A tryptophan set in a helix, with leucines nearby and acidic side chains to either side, marks the site considered here on a GNAT family N-acetyltransferase from Devosia sp. The binder is a helical minibinder of 63 residues. All structures and outcomes are computed rather than measured, with each change in binding reflecting how a structure prediction model rates that variant's interface.

Target sequence: MLRLKPLDASDLPIVEPWFDDTETQRWLGGREWPALGFSLQGPDRQLYLALDETTPVGLLDCETYPDNNASFAVLTAPEMRNRGIGRAILSAFMAEPAYSHISRFFAGIERGNVASAALMLSCSFVEGEEDEDGFIDFEYRRS

Starting binder sequence: MSDEKNRRPVGEVMTLVQKAGEEYDRQGKTRDEISALLDEKFGLNAEERRIVDEFLDIYFASK

Predicted complex (target, then binder):
Amino acid sequence: MLRLKPLDASDLPIVEPWFDDTETQRWLGGREWPALGFSLQGPDRQLYLALDETTPVGLLDCETYPDNNASFAVLTAPEMRNRGIGRAILSAFMAEPAYSHISRFFAGIERGNVASAALMLSCSFVEGEEDEDGFIDFEYRRS
Amino acid sequence: MSDEKNRRPVGEVMTLVQKAGEEYDRQGKTRDEISALLDEKFGLNAEERRIVDEFLDIYFASK
């Protein structure tokens, strides 16, 4: 069973090594990424640790807005890629009762990040426009 | 007008700020210089500037 838990300080040493991975560094950032996400948590921003029972399998950072939109970034633990875990994390996030009012989920995927684009499309997100910094918008709308 | 554009996806902002900030550090810029350069490069709004400040605190504390 996969669940999302708000990340706390004791989780940082567990997830930081994921950011030594070259692919993670290419598309997200270094070890500062989870510490930054933890530090930015607040009423409209949450960094989640994704757990399969007690096993950490990924991260999801999200921000919500007054117009009931939510943006997010998702990371699967490097050793668990290509096993459907990213899709499971995103599905769990979008199903959370706390986000039942959200009508539009969106993420920016950097040009060339084929795996993340495929994940978005597999979850029925719609590919949008590329911005000036090389990020392509993906969105999912629901009523 | 540009305030509507402060809705960059959360992961995009974090990635852009970290990659550009790390590059400026490799170029020998100081923390204050990096802060100003990131503001100039991305046209930061108040929320994005807060993200930059927090990133720089974390980044330079670990050096």

Each trial makes substitutions in the best design so far, initially the starting binder, and is compared with it. Substituted residues always belong to the binder, and the residues they contact belong to the target.

## Trial 1: positions 7 and 14

With Arg7Asp and Met14Phe, predicted affinity decreases sharply. In the binder's N-terminal loop, Asp7 gives up the arginine's salt bridge to target Asp67 and its contact with Tyr65. On helix 1, Phe14 keeps target Trp33 and Leu36 and reaches Leu28 and Glu32, but binder Thr15, Gln18 and Lys19 each lose an interaction. Either charge reversal or crowding by the ring could be responsible.

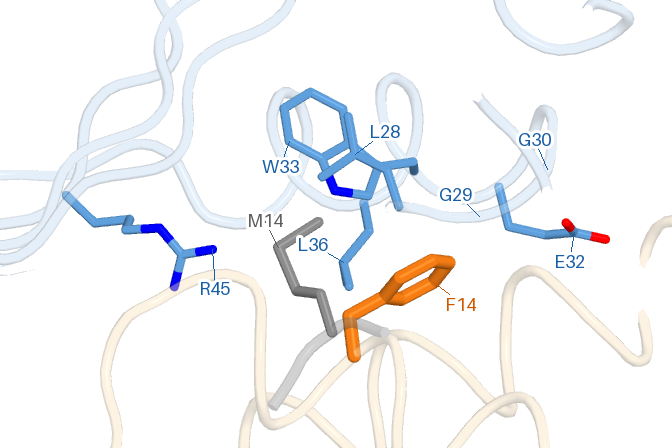
Met14Phe, with the old side chain gray, the new one orange, and target residues including Leu28, Trp33 and Leu36 blue. Here and below, any dashes link polar atoms that lie close in one sampled model; the text follows the consensus of the predictions, so the two can differ.

## Trial 2: positions 10 and 19

Val10Ile with Lys19Leu is strongly disfavored by the calculation. At the start of helix 1, Ile10 retains target Arg45 but exchanges Asp61, Ser71 and Phe72 for Glu63. Further along, Leu19 lacks the amine that formed a salt bridge with target Glu110 and a hydrogen bond to the Arg26 backbone, a plausible source of the penalty.

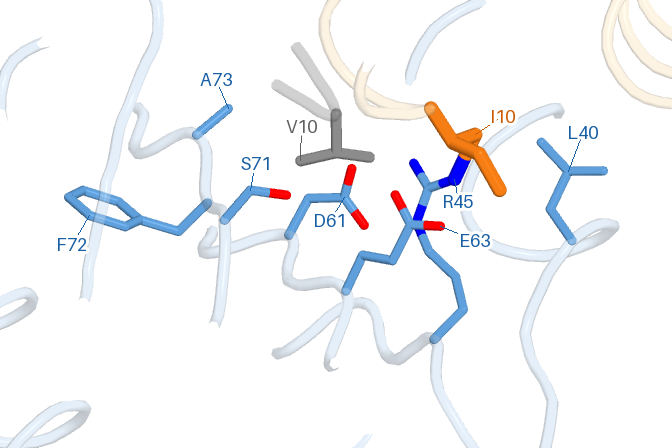
Val10Ile beside target Arg45, Asp61, Glu63 and Ser71.

## Trial 3: positions 7 and 47

Arg7Pro with Glu47Asp is predicted to be neutral and is not retained. Pro7 still rests against target Tyr65 but loses Phe106 and the Asp67 salt bridge. On helix 3, the shorter Asp47 withdraws from the like charge of target Glu63. These effects may cancel, or both may be minor.

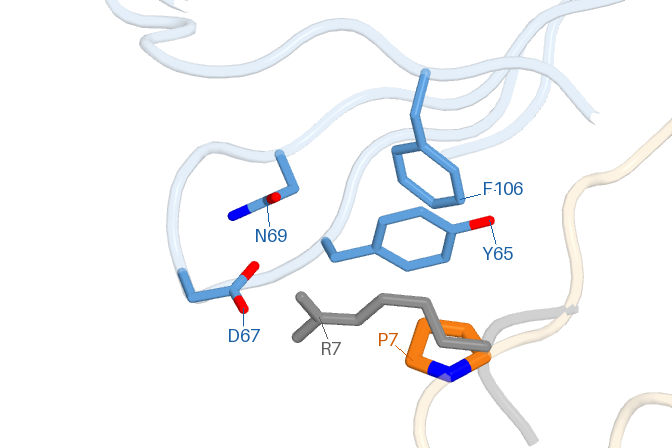
Arg7Pro near target Tyr65, Asp67 and Phe106.

## Trial 4: positions 11 and 22

Gly11Ser with Glu22Asn increases predicted affinity, giving a new best design so far. Both lie on helix 1. Gly11 only grazed target Ala73, whereas Ser11 also brushes Trp33, Arg45, Asp61, Glu63 and Phe72. Asn22 removes a negative charge beside target Glu32. Meanwhile, binder Arg7 loses its salt bridge, Arg8 gains one to target Asp133, and Val10 gains a backbone hydrogen bond with target Glu63. Better filling and reduced repulsion may both contribute.

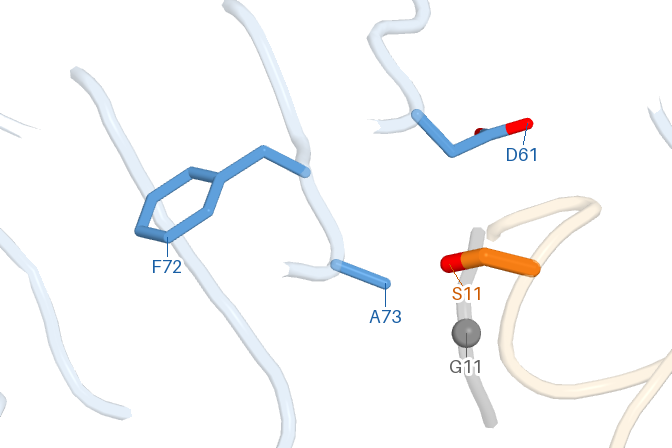
Gly11Ser with target Asp61, Phe72 and Ala73.

## Trial 5: positions 51 and 58

The variant carrying Ile51Val and Ile58Lys underperforms in silico. On helix 3, Val51 still meets target Leu40, while Lys58 keeps Ala35 and Leu36 but loses Glu32, forming no salt bridge despite its charge. Binder Glu54 shifts its packing toward target Leu40. The two isoleucines probably cover this largely nonpolar helix face better.

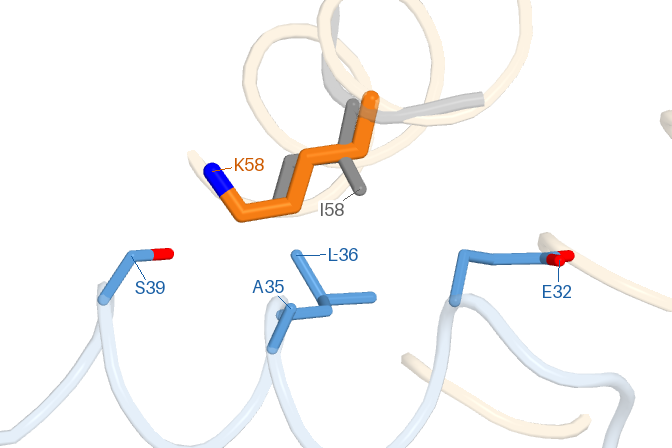
Ile58Lys alongside target Glu32, Ala35 and Leu36.

## Trial 6: positions 12 and 51

Glu12Asp with Ile51Phe is computed to be highly unfavorable. Asp12, on helix 1, stays against target Phe135 and escapes the like charge of Asp131, but loses the hydrogen bond to the Gly108 backbone. Phe51 meets target Leu40 as isoleucine did, while binder Met14 loses target Gly37 and Leu40, suggesting that the ring displaces its neighbor.

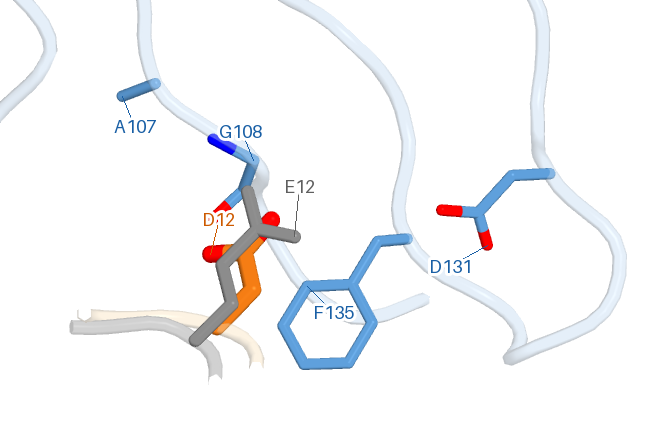
Glu12Asp near target Gly108, Asp131 and Phe135.

## Trial 7: positions 10 and 18

Val10Tyr with Gln18Asp is predicted to be deleterious. Tyr10 preserves the valine's contacts and adds target Leu40. Midway along helix 1, Asp18 keeps a hydrogen bond to the target Gly30 backbone but loses Trp33 and brings a negative charge close to Glu32. That repulsion may outweigh the added packing.

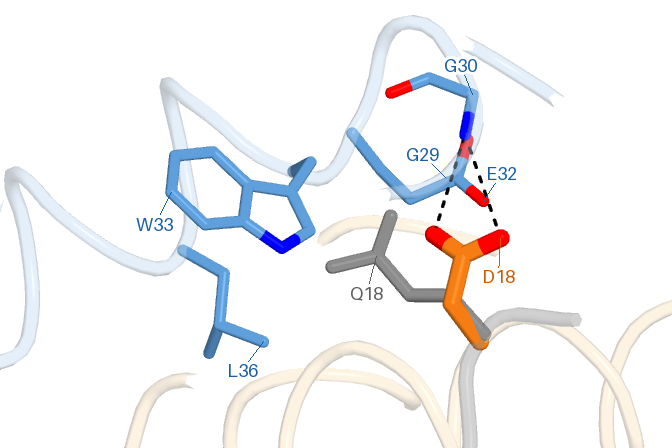
Gln18Asp beside target Gly30, Glu32 and Trp33.

## Trial 8: positions 18 and 62

Gln18Ser with Ser62Met is favored by the calculation, and both substitutions are carried forward. Ser18 gives up target Trp33 but keeps the Gly30 hydrogen bond and forms another with Glu32, as does binder Asn22. At the end of helix 3, where serine had no stable partner, Met62 lies against target Arg31 and Glu32. Neutral donors around the carboxylate and the added coverage could each explain the gain.

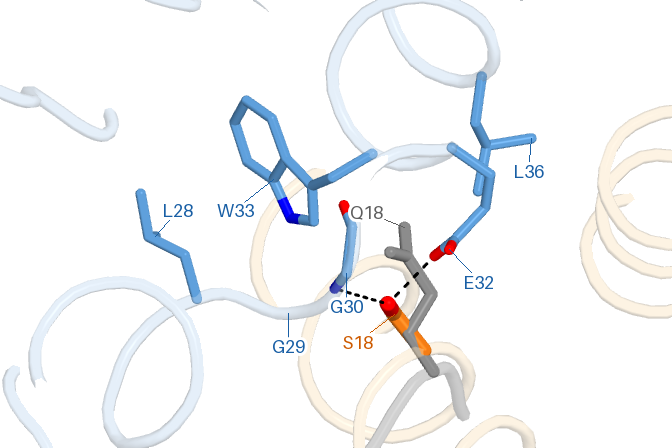
Gln18Ser with target Gly30, Glu32 and Trp33.

## Trial 9: positions 15 and 16

Thr15Leu and Leu16Ala together cause a large decrease in predicted affinity. On helix 1, Leu15 contacts target Trp27, Leu28 and Phe135 but cannot replace the threonine's hydrogen bonds to Trp33 and the Leu28 backbone. Ala16 no longer reaches target Asp133 or Phe135. The new nonpolar contacts apparently fail to compensate for these losses.

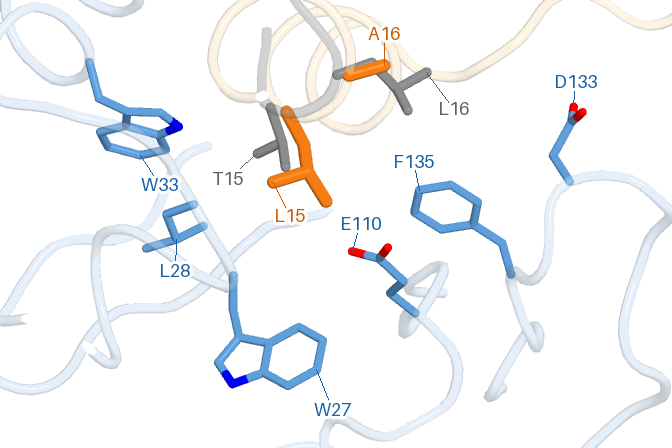
Thr15Leu and Leu16Ala among target Leu28, Trp33, Asp133 and Phe135.

## Trial 10: positions 51 and 54

Ile51Arg with Glu54Met underperforms by a wide margin in silico. Arg51 keeps target Leu40 and gains a salt bridge to Glu63, but approaches the positive Arg45, with which binder Val10 loses contact. Met54 loses target Leu36 and the hydrogen bond to Ser39. A new salt bridge seems insufficient when it comes with repulsion and disturbed neighbors.

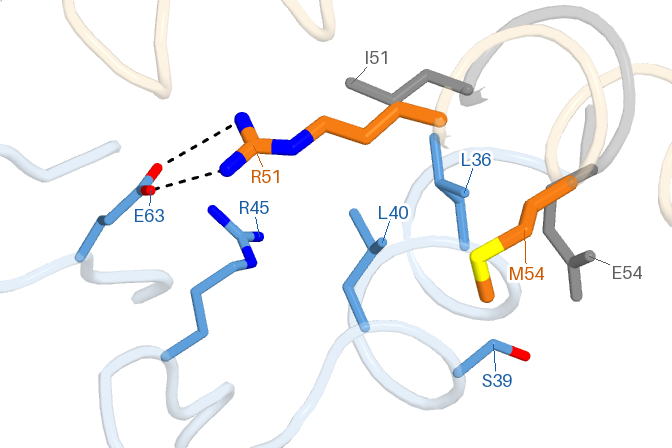
Ile51Arg and Glu54Met with target Ser39, Leu40, Arg45 and Glu63.

## Trial 11: positions 22 and 62

Asn22Asp with Met62Gln leaves predicted affinity essentially unchanged, and neither is kept. Asp22 loses its hydrogen bond to target Glu32, and binder Ser18 loses its bond to target Gly30. Gln62 leaves target Arg31 but stays against Glu32 and bonds to its backbone, which may offset those losses.

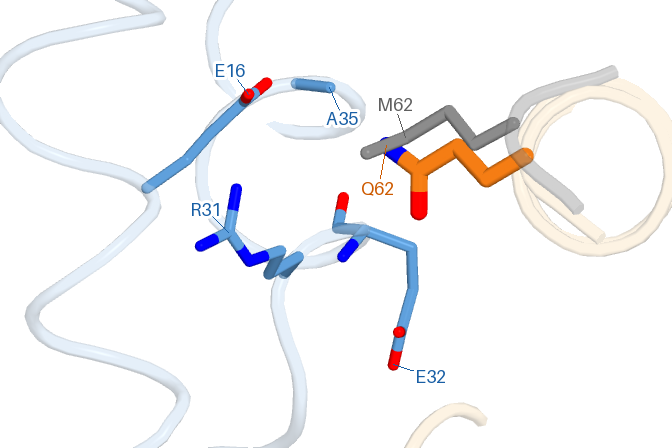
Met62Gln near target Arg31, Glu32 and Ala35.

## Trial 12: positions 10 and 19

Val10Ile with Lys19Arg is computed to be neutral and is not adopted. Ile10 reproduces the valine's contacts, and Arg19 preserves both the salt bridge to target Glu110 and the hydrogen bond to the Arg26 backbone. This points to Lys19Leu as the likelier liability in trial 2, although the surrounding design has since changed.

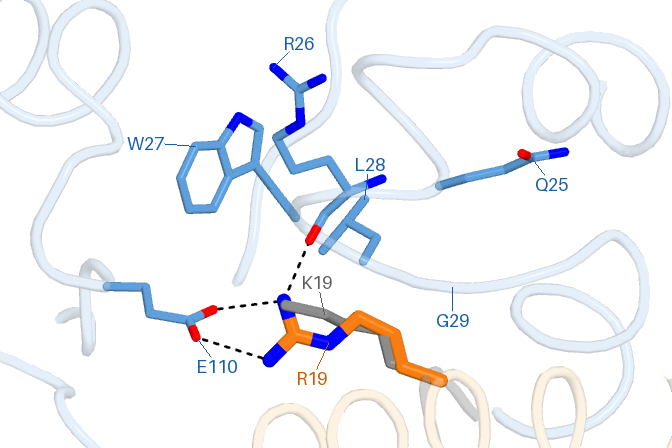
Lys19Arg beside target Arg26, Leu28 and Glu110.

## Trial 13: positions 16 and 18

Leu16Phe with Ser18Thr is disfavored by the calculation. Although larger, Phe16 fails to hold the leucine's contacts with target Asp133 and Phe135. Thr18 lies against target Glu32 and Trp33 and bonds to the Leu28 backbone, replacing the serine's bonds to Gly30 and Glu32. Binder Phe55 also loses target Leu36. Either new shape may fit less well.

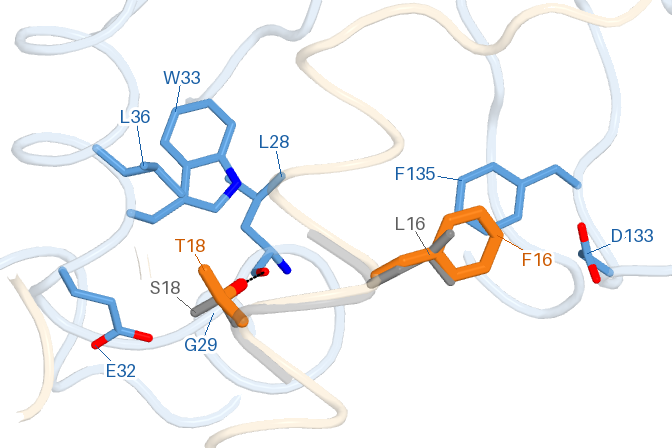
Leu16Phe and Ser18Thr with target Leu28, Glu32, Trp33 and Phe135.

## Trial 14: positions 8 and 12

For Arg8Gly with Glu12Arg, the calculation shows no clear preference, so the best design so far stands. Gly8 loses the salt bridge to target Asp133, which binder Arg7 takes over. Arg12 trades the hydrogen bond to target Gly108 for salt bridges with Asp131 and Asp137. The better charge match brings no net predicted gain, perhaps because it replaces another useful interaction.

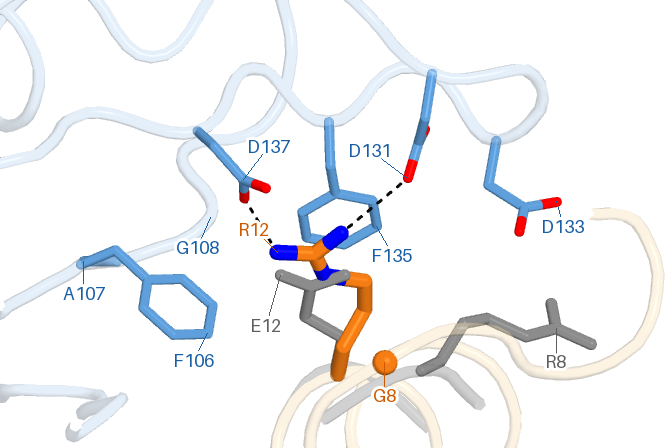
Arg8Gly and Glu12Arg near target Asp131, Asp133, Phe135 and Asp137.

## Trial 15: positions 12 and 29

Glu12Lys with Lys29His is predicted to be neutral and is not carried forward. Lys12 loses the bond to target Gly108, keeps Phe135 and pairs with Asp131 and Asp133. Position 29, in a binder loop, has no lasting target contact before or after. Position 12 thus appears to accept long side chains of either charge.

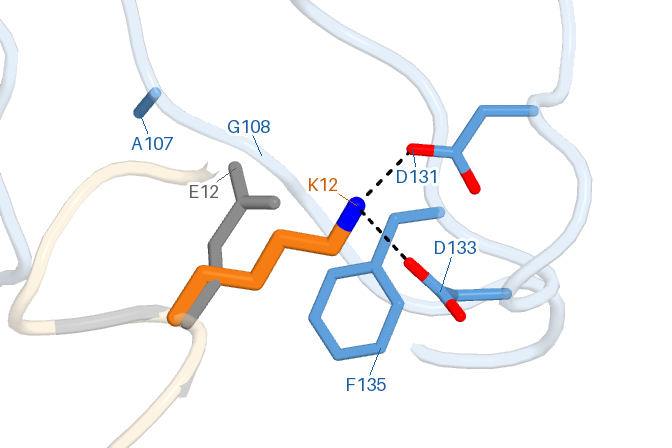
Glu12Lys beside target Asp131, Asp133 and Phe135.

## Trial 16: positions 10 and 19

With Val10Arg and Lys19Tyr, predicted affinity decreases steeply. Arg10 gains salt bridges to target Asp44 and Glu63 but sits near the like charge of Arg45. Tyr19 hydrogen bonds to target Glu110 and the Arg26 backbone, yet cannot form a salt bridge. Binder Glu54 also loses its packing against the target helix. The pattern echoes trials 2 and 10, without isolating either substitution.

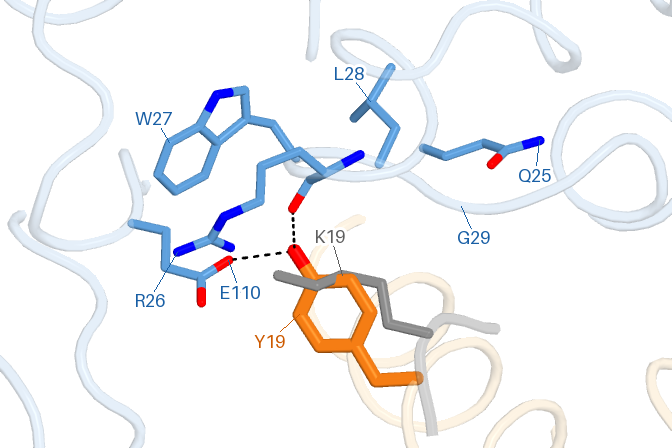
Lys19Tyr with target Arg26, Leu28 and Glu110.

## Trial 17: positions 15 and 55

Thr15Val with Phe55Met is predicted to be strongly deleterious. Valine resembles threonine in shape and still touches target Leu28, but without the hydroxyl it loses the hydrogen bonds to Leu28 and Trp33. On helix 3, Met55 retains target Glu32 and Leu36, while binder Glu12 and Met14 lose contacts. As in trial 9, the missing hydroxyl is a likely cause, though removing the ring may also matter.

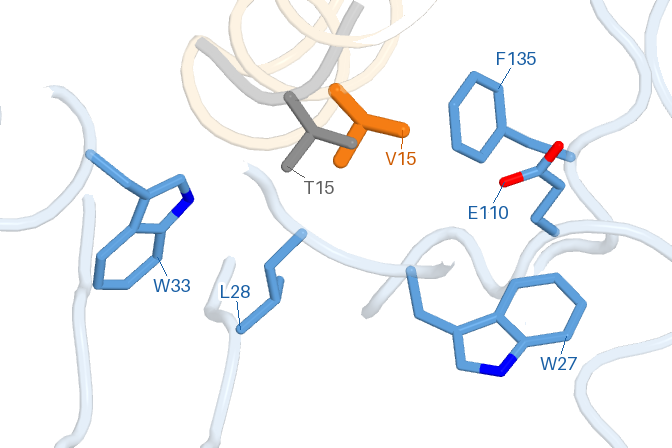
Thr15Val among target Leu28, Trp33 and Phe135.

## Trial 18: positions 12 and 55

Glu12Lys with Phe55Val is computed to be very unfavorable. Lys12 makes the same contacts as in the neutral trial 15, which implicates Val55. This smaller residue keeps target Leu36 but loses Glu32, and binder Met14 and Ile51 both lose target Leu40. The phenylalanine probably supports the surrounding nonpolar cluster as well as making its own contacts.

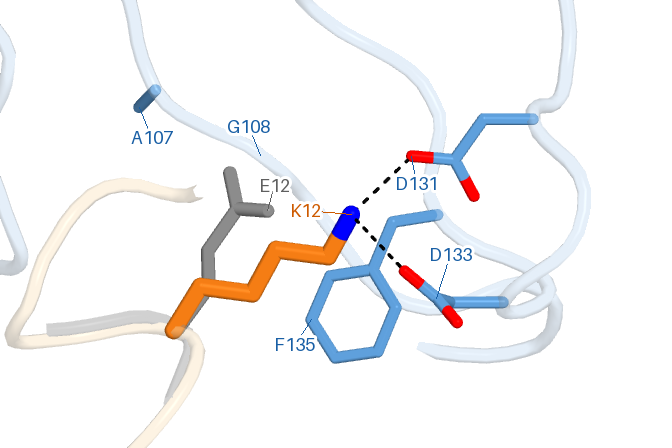
Glu12Lys near target Gly108, Asp131, Asp133 and Phe135.

## What the predictions favor

The best design overall comes from trial 8. It carries Gly11Ser, Gln18Ser, Glu22Asn and Ser62Met, far outperforms the starting binder in silico, and has a confidently predicted interface.

Final binder sequence: MSDEKNRRPVSEVMTLVSKAGNEYDRQGKTRDEISALLDEKFGLNAEERRIVDEFLDIYFAMK

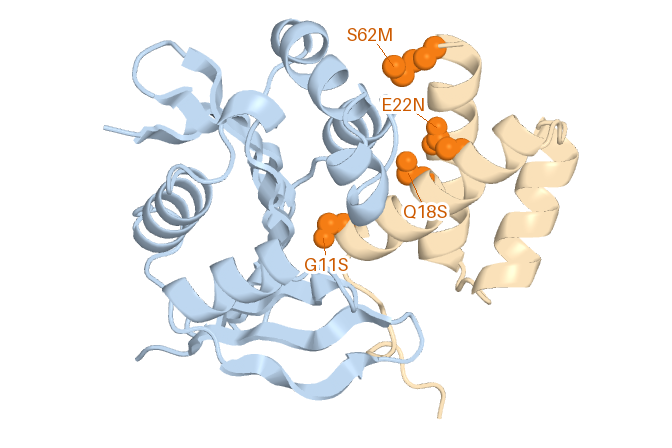
The final complex, with the target pale blue, the binder pale orange and the side chains that differ from the start as orange spheres.

Binder helices 1 and 3 carry the modelled interface. Because substitutions came in pairs, preferences at single positions are inferences. On helix 1, the predictions favor threonine at 15 to bond with target Leu28 and Trp33, and lysine or arginine at 19 to pair with target Glu110. They also favor valine or isoleucine at 10, serine at 11, methionine at 14 and leucine at 16. Around target Glu32, the preferred arrangement is uncharged, with binder Ser18 and Asn22 donating hydrogen bonds and methionine, or possibly glutamine, reaching in from position 62.

On helix 3, the predictions favor nonpolar Ile51, Phe55 and Ile58 over the surface formed by target Leu36 and Leu40, with binder Glu54 bonding to target Ser39. Binder positions 8 and 12 appear more permissive, and extra salt bridges do not by themselves raise predicted affinity. The features to avoid are loss of the hydroxyl at 15 or the charge at 19, arginine beside target Arg45, an acid at 18, aromatic rings at 14, 16 or 51, and a small side chain at 55.